Q: What surface of the target does the binder cover?

A: A mostly helical patch, with neighbouring strands and loops, on an excisionase-family DNA binding domain-containing protein from Actinomycetes. The patch combines an aromatic region with a cluster of arginines. None of the binders here has been made or assayed, so structures and binding effects alike are predictions.

Q: The target sequence, possibly one domain of the protein, is: MSDDPARREPELLTITEAAELLRTPVATLRYWRHLGTGPRSFRLGRRVLYRYDDLQAWVEQQLGRSATG

The starting minibinder, 81 residues long, is: SIYELLERLRRSRSPEAQTIYSYASRQLAAIDAGEPDPDEPEELIELAGPDGRYSPAVRARLRRELRAMLEMMLAEIEAAQ

Structure prediction before any mutation:
Amino acid sequence: MSDDPARREPELLTITEAAELLRTPVATLRYWRHLGTGPRSFRLGRRVLYRYDDLQAWVEQQLGRSATG
Amino acid sequence: SIYELLERLRRSRSPEAQTIYSYASRQLAAIDAGEPDPDEPEELIELAGPDGRYSPAVRARLRRELRAMLEMMLAEIEAAQ
Repeated sequence: MSDDPARREPELLTITEAAELLRTPVATLRYWRHLGTGPRSFRLGRRVLYRYDDLQAWVEQQLGRSATG
Repeated sequence: SIYELLERLRRSRSPEAQTIYSYASRQLAAIDAGEPDPDEPEELIELAGPDGRYSPAVRARLRRELRAMLEMMLAEIEAAQ
């Protein structure tokens, strides 16, 4: 069995690319950033970027949100 | 129309809908004025020309994106009620 860590890239995505990955309107990601509730993002200078791993982690969190606390 | 979607949000008793309504109204006003919201990511600010204004084509695109968000949000809110 092969384990290909090169496929696990620290890809940086623009907000448009993140929206395509999540199949969500770009305006929705902007709204979530406004609220502080969406995937983690960061600024590199004036650019807003997402890490692929942070997008995936956020998706996993949403899938598990039904756990009662 | 986008205004019909906004009105449905305004009439909703959902606190989430009211938050969305406030945000989307501000965004729509900025789009209609042709001026980027200062809080926008720089890739949207860069769509404005040197005078800081969006072209008509960019405004139409941003309106479509905002409408898509509102449709998604309303569907989720109404399904939860």

How do they fit together?

A: Binder helix 2 sets T19, I20 and Y23 against target Y31. Helix 4 lays A68, M69, M72 and M73 along the target from T24 to Y31. Between them, binder residues 40 to 44 run from a loop into helix 3 and meet target I15, R30, R46, R47 and V48.

Q: What does I to W at position 20 do?

A: This candidate is predicted to bind far worse. The isoleucine rests against target Y31, whereas the tryptophan version yields no reliable binding arrangement. The large ring probably does not fit there.

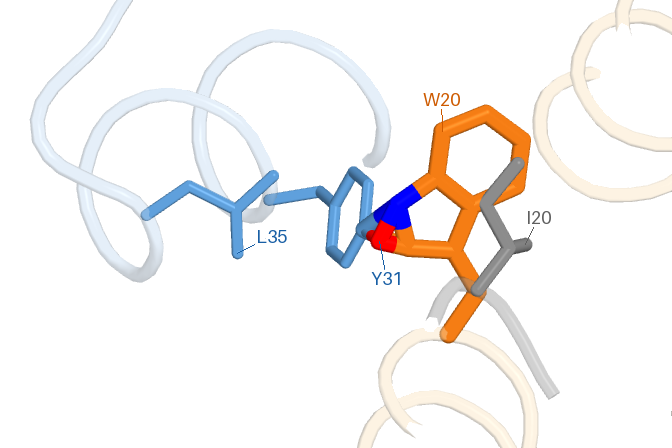
I to W at position 20 beside target Y31 and L35, with the old side chain gray, the new one orange and target residues blue. The close-ups each come from a single predicted structure, whose polar contacts are dashed; the text goes by what most predictions agree on, which may be fewer bonds.

Q: And E to Y at position 16 of the starting design?

A: It also ranks far worse. This helix 2 glutamate only grazes target Y31, yet with tyrosine the binder cannot be placed with confidence. So slight a contact does not explain the loss.

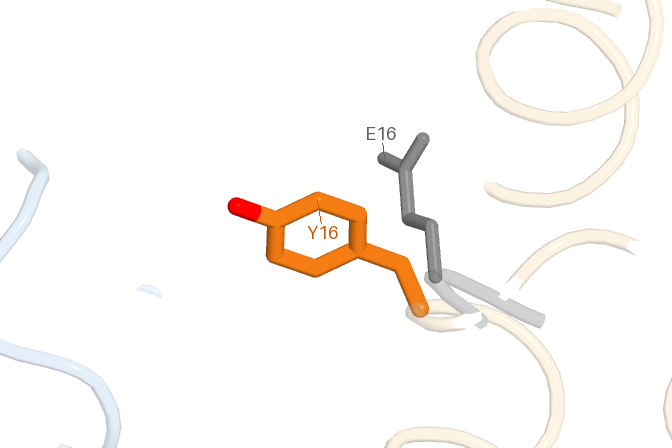
E to Y at position 16, overlaid on the earlier pose, with no target residue close enough to draw.

Q: What about P to D at position 41?

A: The mutation is predicted to be helpful, and this candidate becomes the current lead. The loop proline lies against target V48. Aspartate keeps that contact and adds salt bridges to target R33 and R43, suggesting that negative charge suits this arginine-rich area.

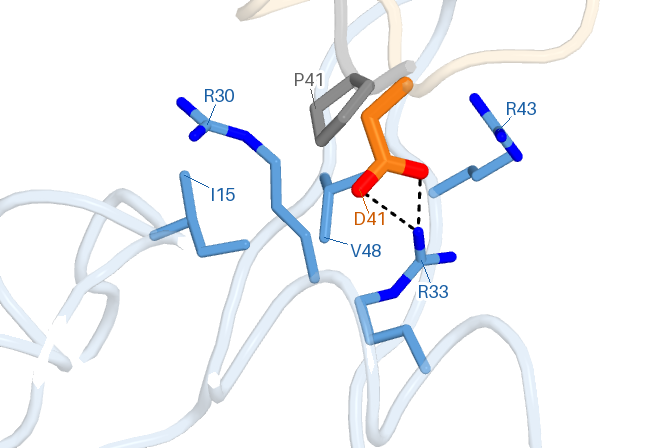
P to D at position 41, with target I15, R30, R33, R43 and V48.

Q: With D41 in place, how does Y to F at position 23 fare?

A: It ranks worse. Phenylalanine retains the tyrosine's contacts with target Y31 and H34 and adds R30, but binder M72 loses target W32. The missing hydroxyl may matter beside these polar neighbours, although no specific hydrogen bond accounts for it.

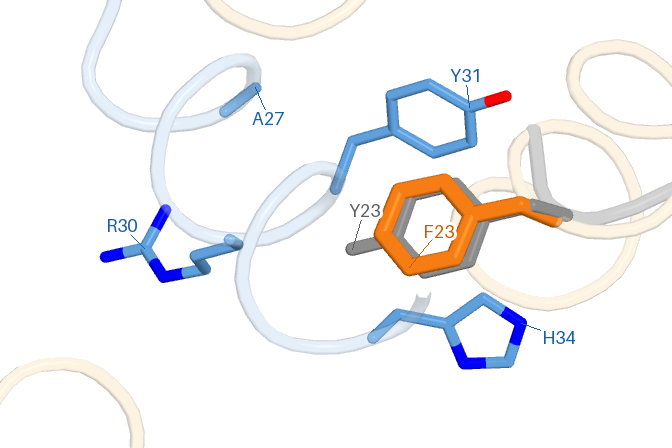
Y to F at position 23, with target A27, R30, Y31 and H34.

Q: What about E to H at position 43 with L to A at position 44?

A: The pair is expected to reduce affinity. In the current lead, E43 hydrogen-bonds to target T16 and L44 leans on target R30. Histidine lies against target I15 instead, the short alanine hardly reaches R30, and binder E65 loses its salt bridge to that arginine. Either mutation could be responsible.

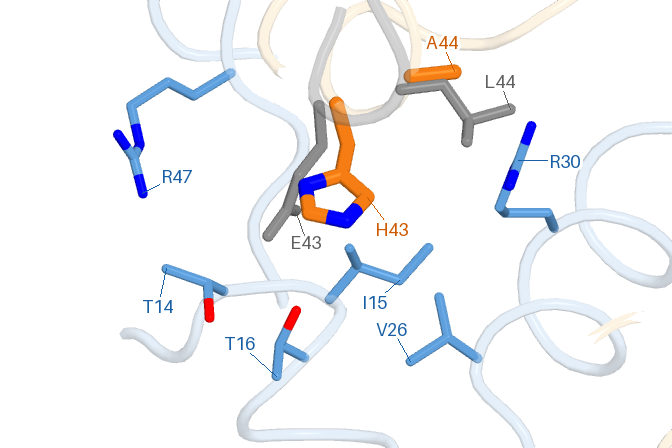
E to H at position 43 and L to A at position 44, with target T14, I15, T16, V26, R30 and R47.

Q: And I to V at position 20 with E to D at position 40?

A: This candidate is predicted to bind better and becomes the current lead. The smaller valine still meets target Y31, and the loop aspartate brushes target R43 where glutamate has no stable partner. Binder D41 gains a salt bridge to target R30, while binder E65 loses its own and M69 leaves target Y31. The interface seems to resettle, and neither mutation can be credited alone.

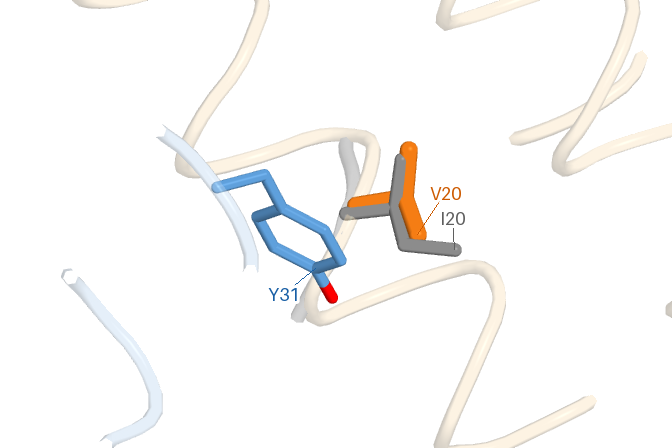
I to V at position 20, with target Y31.

Q: From there, what does T to R at position 19 do?

A: It is predicted to be harmless but no gain, so it is not kept. Arginine makes less contact with target Y31 than threonine does, while binder E42 gains a salt bridge to target R47. The effects may cancel.

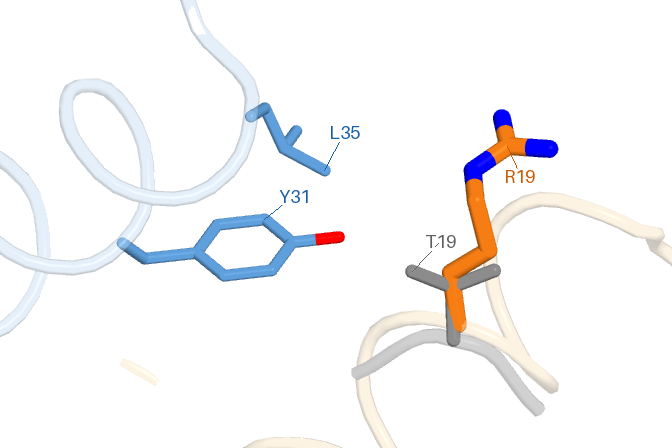
T to R at position 19, with target Y31 and L35.

Q: How about Y to F at position 23 with E to N at position 43?

A: Together they are predicted to impair binding severely. Phenylalanine again adds target R30, while asparagine gives up the glutamate's hydrogen bonds to target T14 and T16 and only skims R30. Binder E42 gains a salt bridge to target R43 but loses its backbone hydrogen bond to R46, and binder D41 and M72 lose target V48 and W32, respectively. The drop exceeds that for phenylalanine alone, which points toward position 43, though the lead has changed in between.

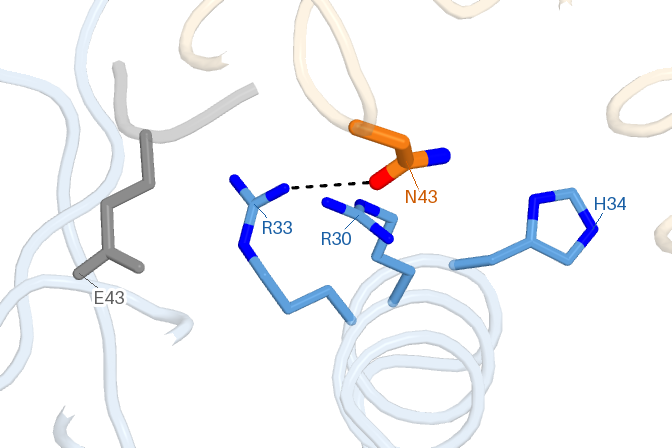
E to N at position 43, with the old binder overlaid on the new pose and target R30, R33 and H34.

Q: What happens with Y to D at position 23 and M to T at position 69?

A: The candidate ranks far worse, and no dependable complex emerges. In the current lead, the tyrosine covers target Y31 and H34, and the methionine covers target A27 and T28. Small polar replacements plausibly strip packing from helices 2 and 4 at once.

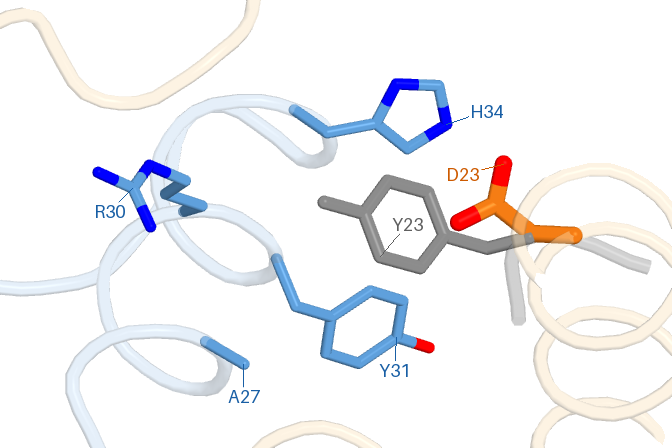
Y to D at position 23, overlaid on the earlier pose, with target A27, R30, Y31 and H34.

Q: And E to D at position 43 with M to H at position 72?

A: Predicted binding is about the same, so the current lead stays. Aspartate trades the hydrogen bonds to target T14 and T16 for contact with I15. Histidine keeps target T28 and W32, exchanges T24 for P25, and hydrogen-bonds to T28. Binder D41 switches from target R30 to R33, binder E65 takes over R30, and binder E42 loses its backbone bond to target R46. Gains and losses appear to balance.

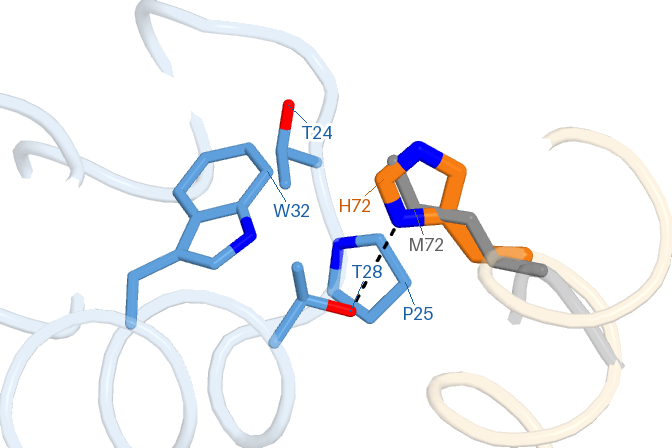
M to H at position 72, with target T24, P25, T28 and W32.

Q: What about A to D at position 68 with M to E at position 72?

A: That combination is predicted to be harmful. Aspartate stays against target P25, as alanine does, but glutamate meets only P25, abandoning the methionine's contacts with target T24, T28 and W32. Carboxylates probably suit this uncharged patch poorly, since burying them costs their contact with water.

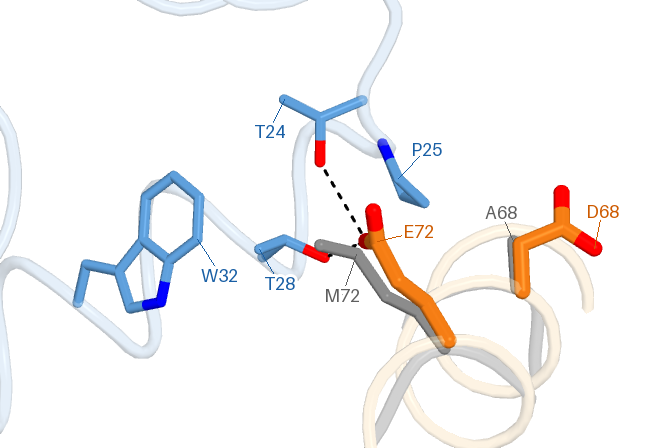
M to E at position 72 and A to D at position 68, with target T24, P25, T28 and W32.

Q: How do T to A at position 19 and E to D at position 42 fare?

A: They rank level with the current lead and are not kept. Alanine has only a faint contact with target Y31. Aspartate still lies along target R46 and R47, with a hydrogen bond to the V48 backbone replacing the one to R46. Both positions seem to tolerate shortening.

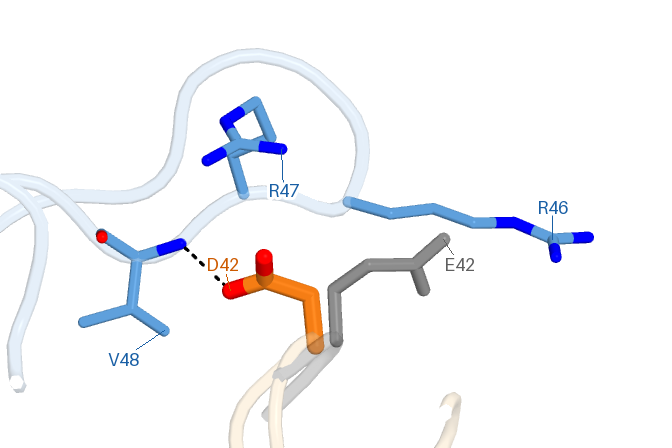
E to D at position 42, with target R46, R47 and V48.

Q: And D to Q at position 41 with E to K at position 43?

A: This candidate is predicted to bind worse. Glutamine loses the salt bridge to target R30 and the contact with V48, merely brushing R43. Lysine loses the bonds to target T14 and T16 and brings positive charge beside R30. Binder M69 regains target Y31, but binder L44 leaves R30 and E42 loses its backbone bond. Poorer charge matching is a likely cause.

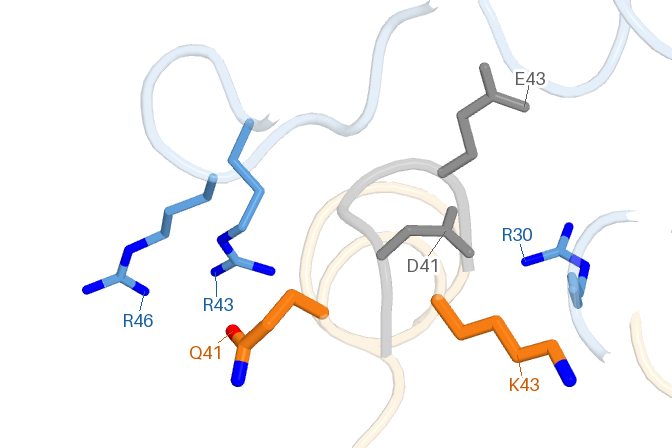
E to K at position 43 and D to Q at position 41, with the old binder overlaid on the new pose and target R30, R43 and R46.

Q: What do E to P at position 42 and E to I at position 65 do?

A: They are expected to reduce affinity sharply. Proline still touches target R46 but loses R47 and the backbone hydrogen bond, perhaps because it lacks an amide hydrogen and constrains the chain. In helix 4, position 65 shifts from target V26 to A27. Binder D41 gains a salt bridge to target R33 but leaves V48, and binder E43 loses target T14. The two mutations' effects cannot be separated.

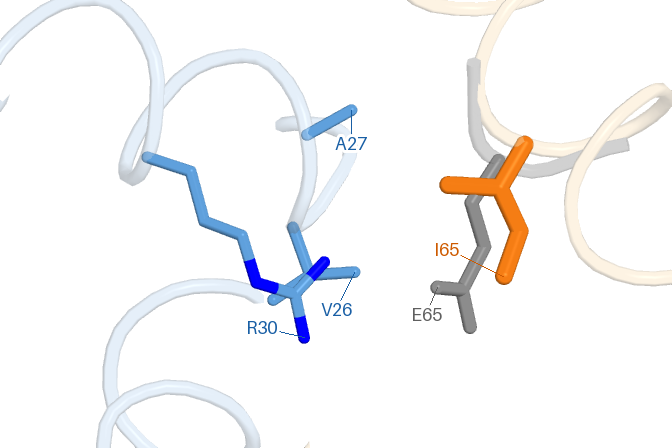
E to I at position 65, with target V26, A27 and R30.

Q: What about Y to F at position 23 with D to N at position 40?

A: The pair ranks worse. Phenylalanine adds target R30 as before, and asparagine loses the light touch on target R43. Binder D41 moves from target R30 to R33 and R43, while binder E43 loses its threonine partners. Phenylalanine is unfavorable by itself, so the asparagine's share is unclear.

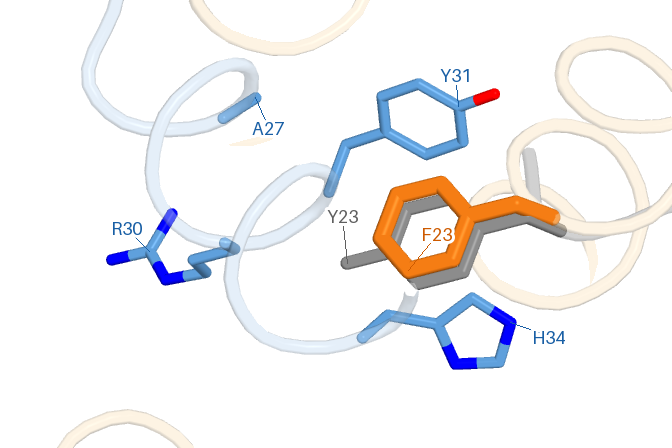
Y to F at position 23, with target A27, R30, Y31 and H34.

Q: And E to F at position 43 with L to Q at position 44?

A: These mutations are predicted to be very harmful. Phenylalanine rests on target I15 and R30 but cannot supply the glutamate's charge or hydrogen bonds, and glutamine loses the leucine's hold on R30. Binder D41 also leaves target V48 and binder E42 loses its backbone bond, suggesting that the whole segment is displaced.

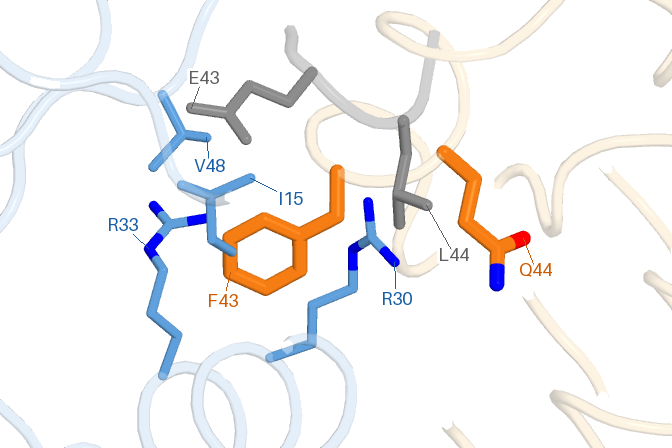
E to F at position 43 and L to Q at position 44, with the old binder overlaid on the new pose and target I15, R30, R33 and V48.

Q: How does S to A at position 22 fare?

A: It is predicted to leave binding about unchanged, and serine stays. Neither residue at this helix 2 position makes a lasting contact with the target.

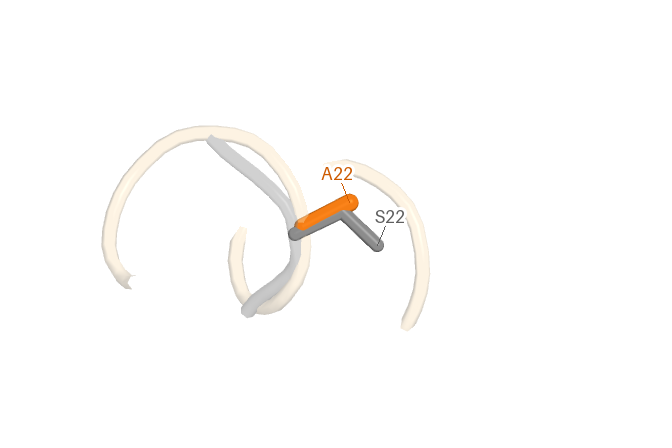
S to A at position 22, with no target residue close enough to draw.

Q: And E to Q at position 65?

A: It ranks about the same and is not kept. Both side chains lie against target V26, so the charge seems dispensable in the current lead.

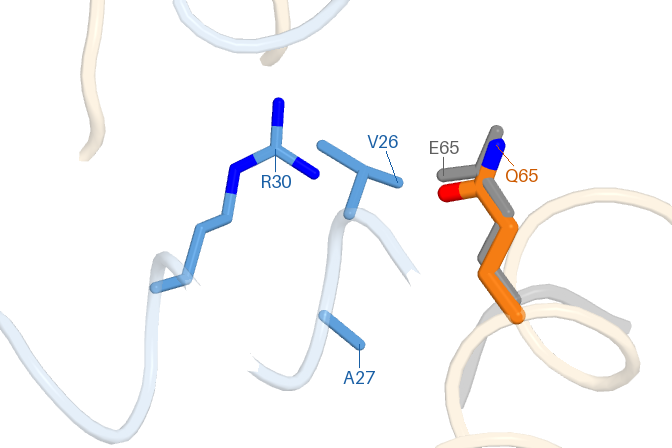
E to Q at position 65, with target V26, A27 and R30.

Q: What about I to Y at position 45 with E to R at position 46?

A: The pair is expected to enhance affinity and becomes the current lead. Tyrosine, like isoleucine, lies against target R46, and its ring may offer that arginine a broader surface. Binder position 46 has no persistent target contact before or after, and binder E43 loses its bond to target T14. The contacts do not clearly explain the gain or assign it to either helix 3 mutation.

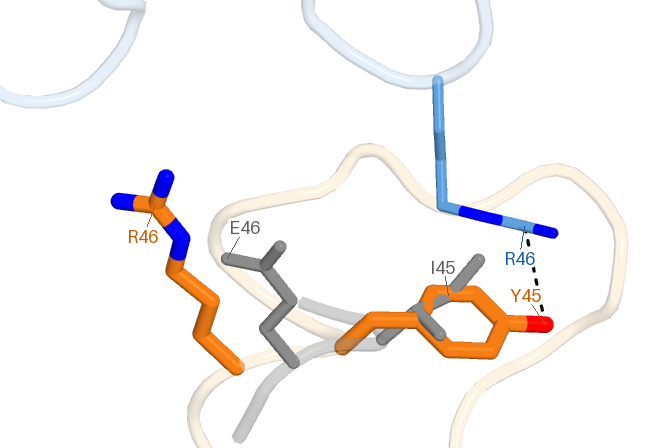
I to Y at position 45 and E to R at position 46, with target R46.

Q: Which design is best overall?

A: That last candidate, which ranks far better than the start. It carries I to V at position 20, E to D at position 40, P to D at position 41, I to Y at position 45 and E to R at position 46, and its interface is predicted with confidence.

Its sequence is: SIYELLERLRRSRSPEAQTVYSYASRQLAAIDAGEPDPDDDEELYRLAGPDGRYSPAVRARLRRELRAMLEMMLAEIEAAQ

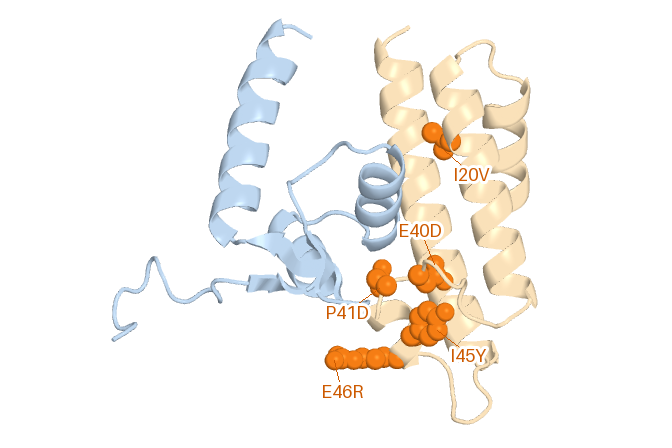
The final complex, with the target pale blue, the binder pale orange and side chains that differ from the start as orange spheres.

Q: So what does this target want from a binder?

A: Around target Y31 and H34, the predictions favor a compact hydrophobic residue at binder position 20 and tyrosine at 23. On helix 4 they favor keeping A68 and the methionines at 69, 72 and 73, although histidine at 72 is tolerated in one pairing.

Toward the target's arginines, they favor aspartate at binder position 41, the only gain traced to a single mutation. They also favor acids at 42 and 43, leucine at 44 against target R30, and tyrosine at 45 together with arginine at 46.

They disfavor tyrosine at 16, tryptophan at 20 and phenylalanine at 23. Judging from paired mutations only, they also disfavor proline at 42, neutral or positive residues at 43, small polar residues at 23 and 69, and acids at 68 and 72.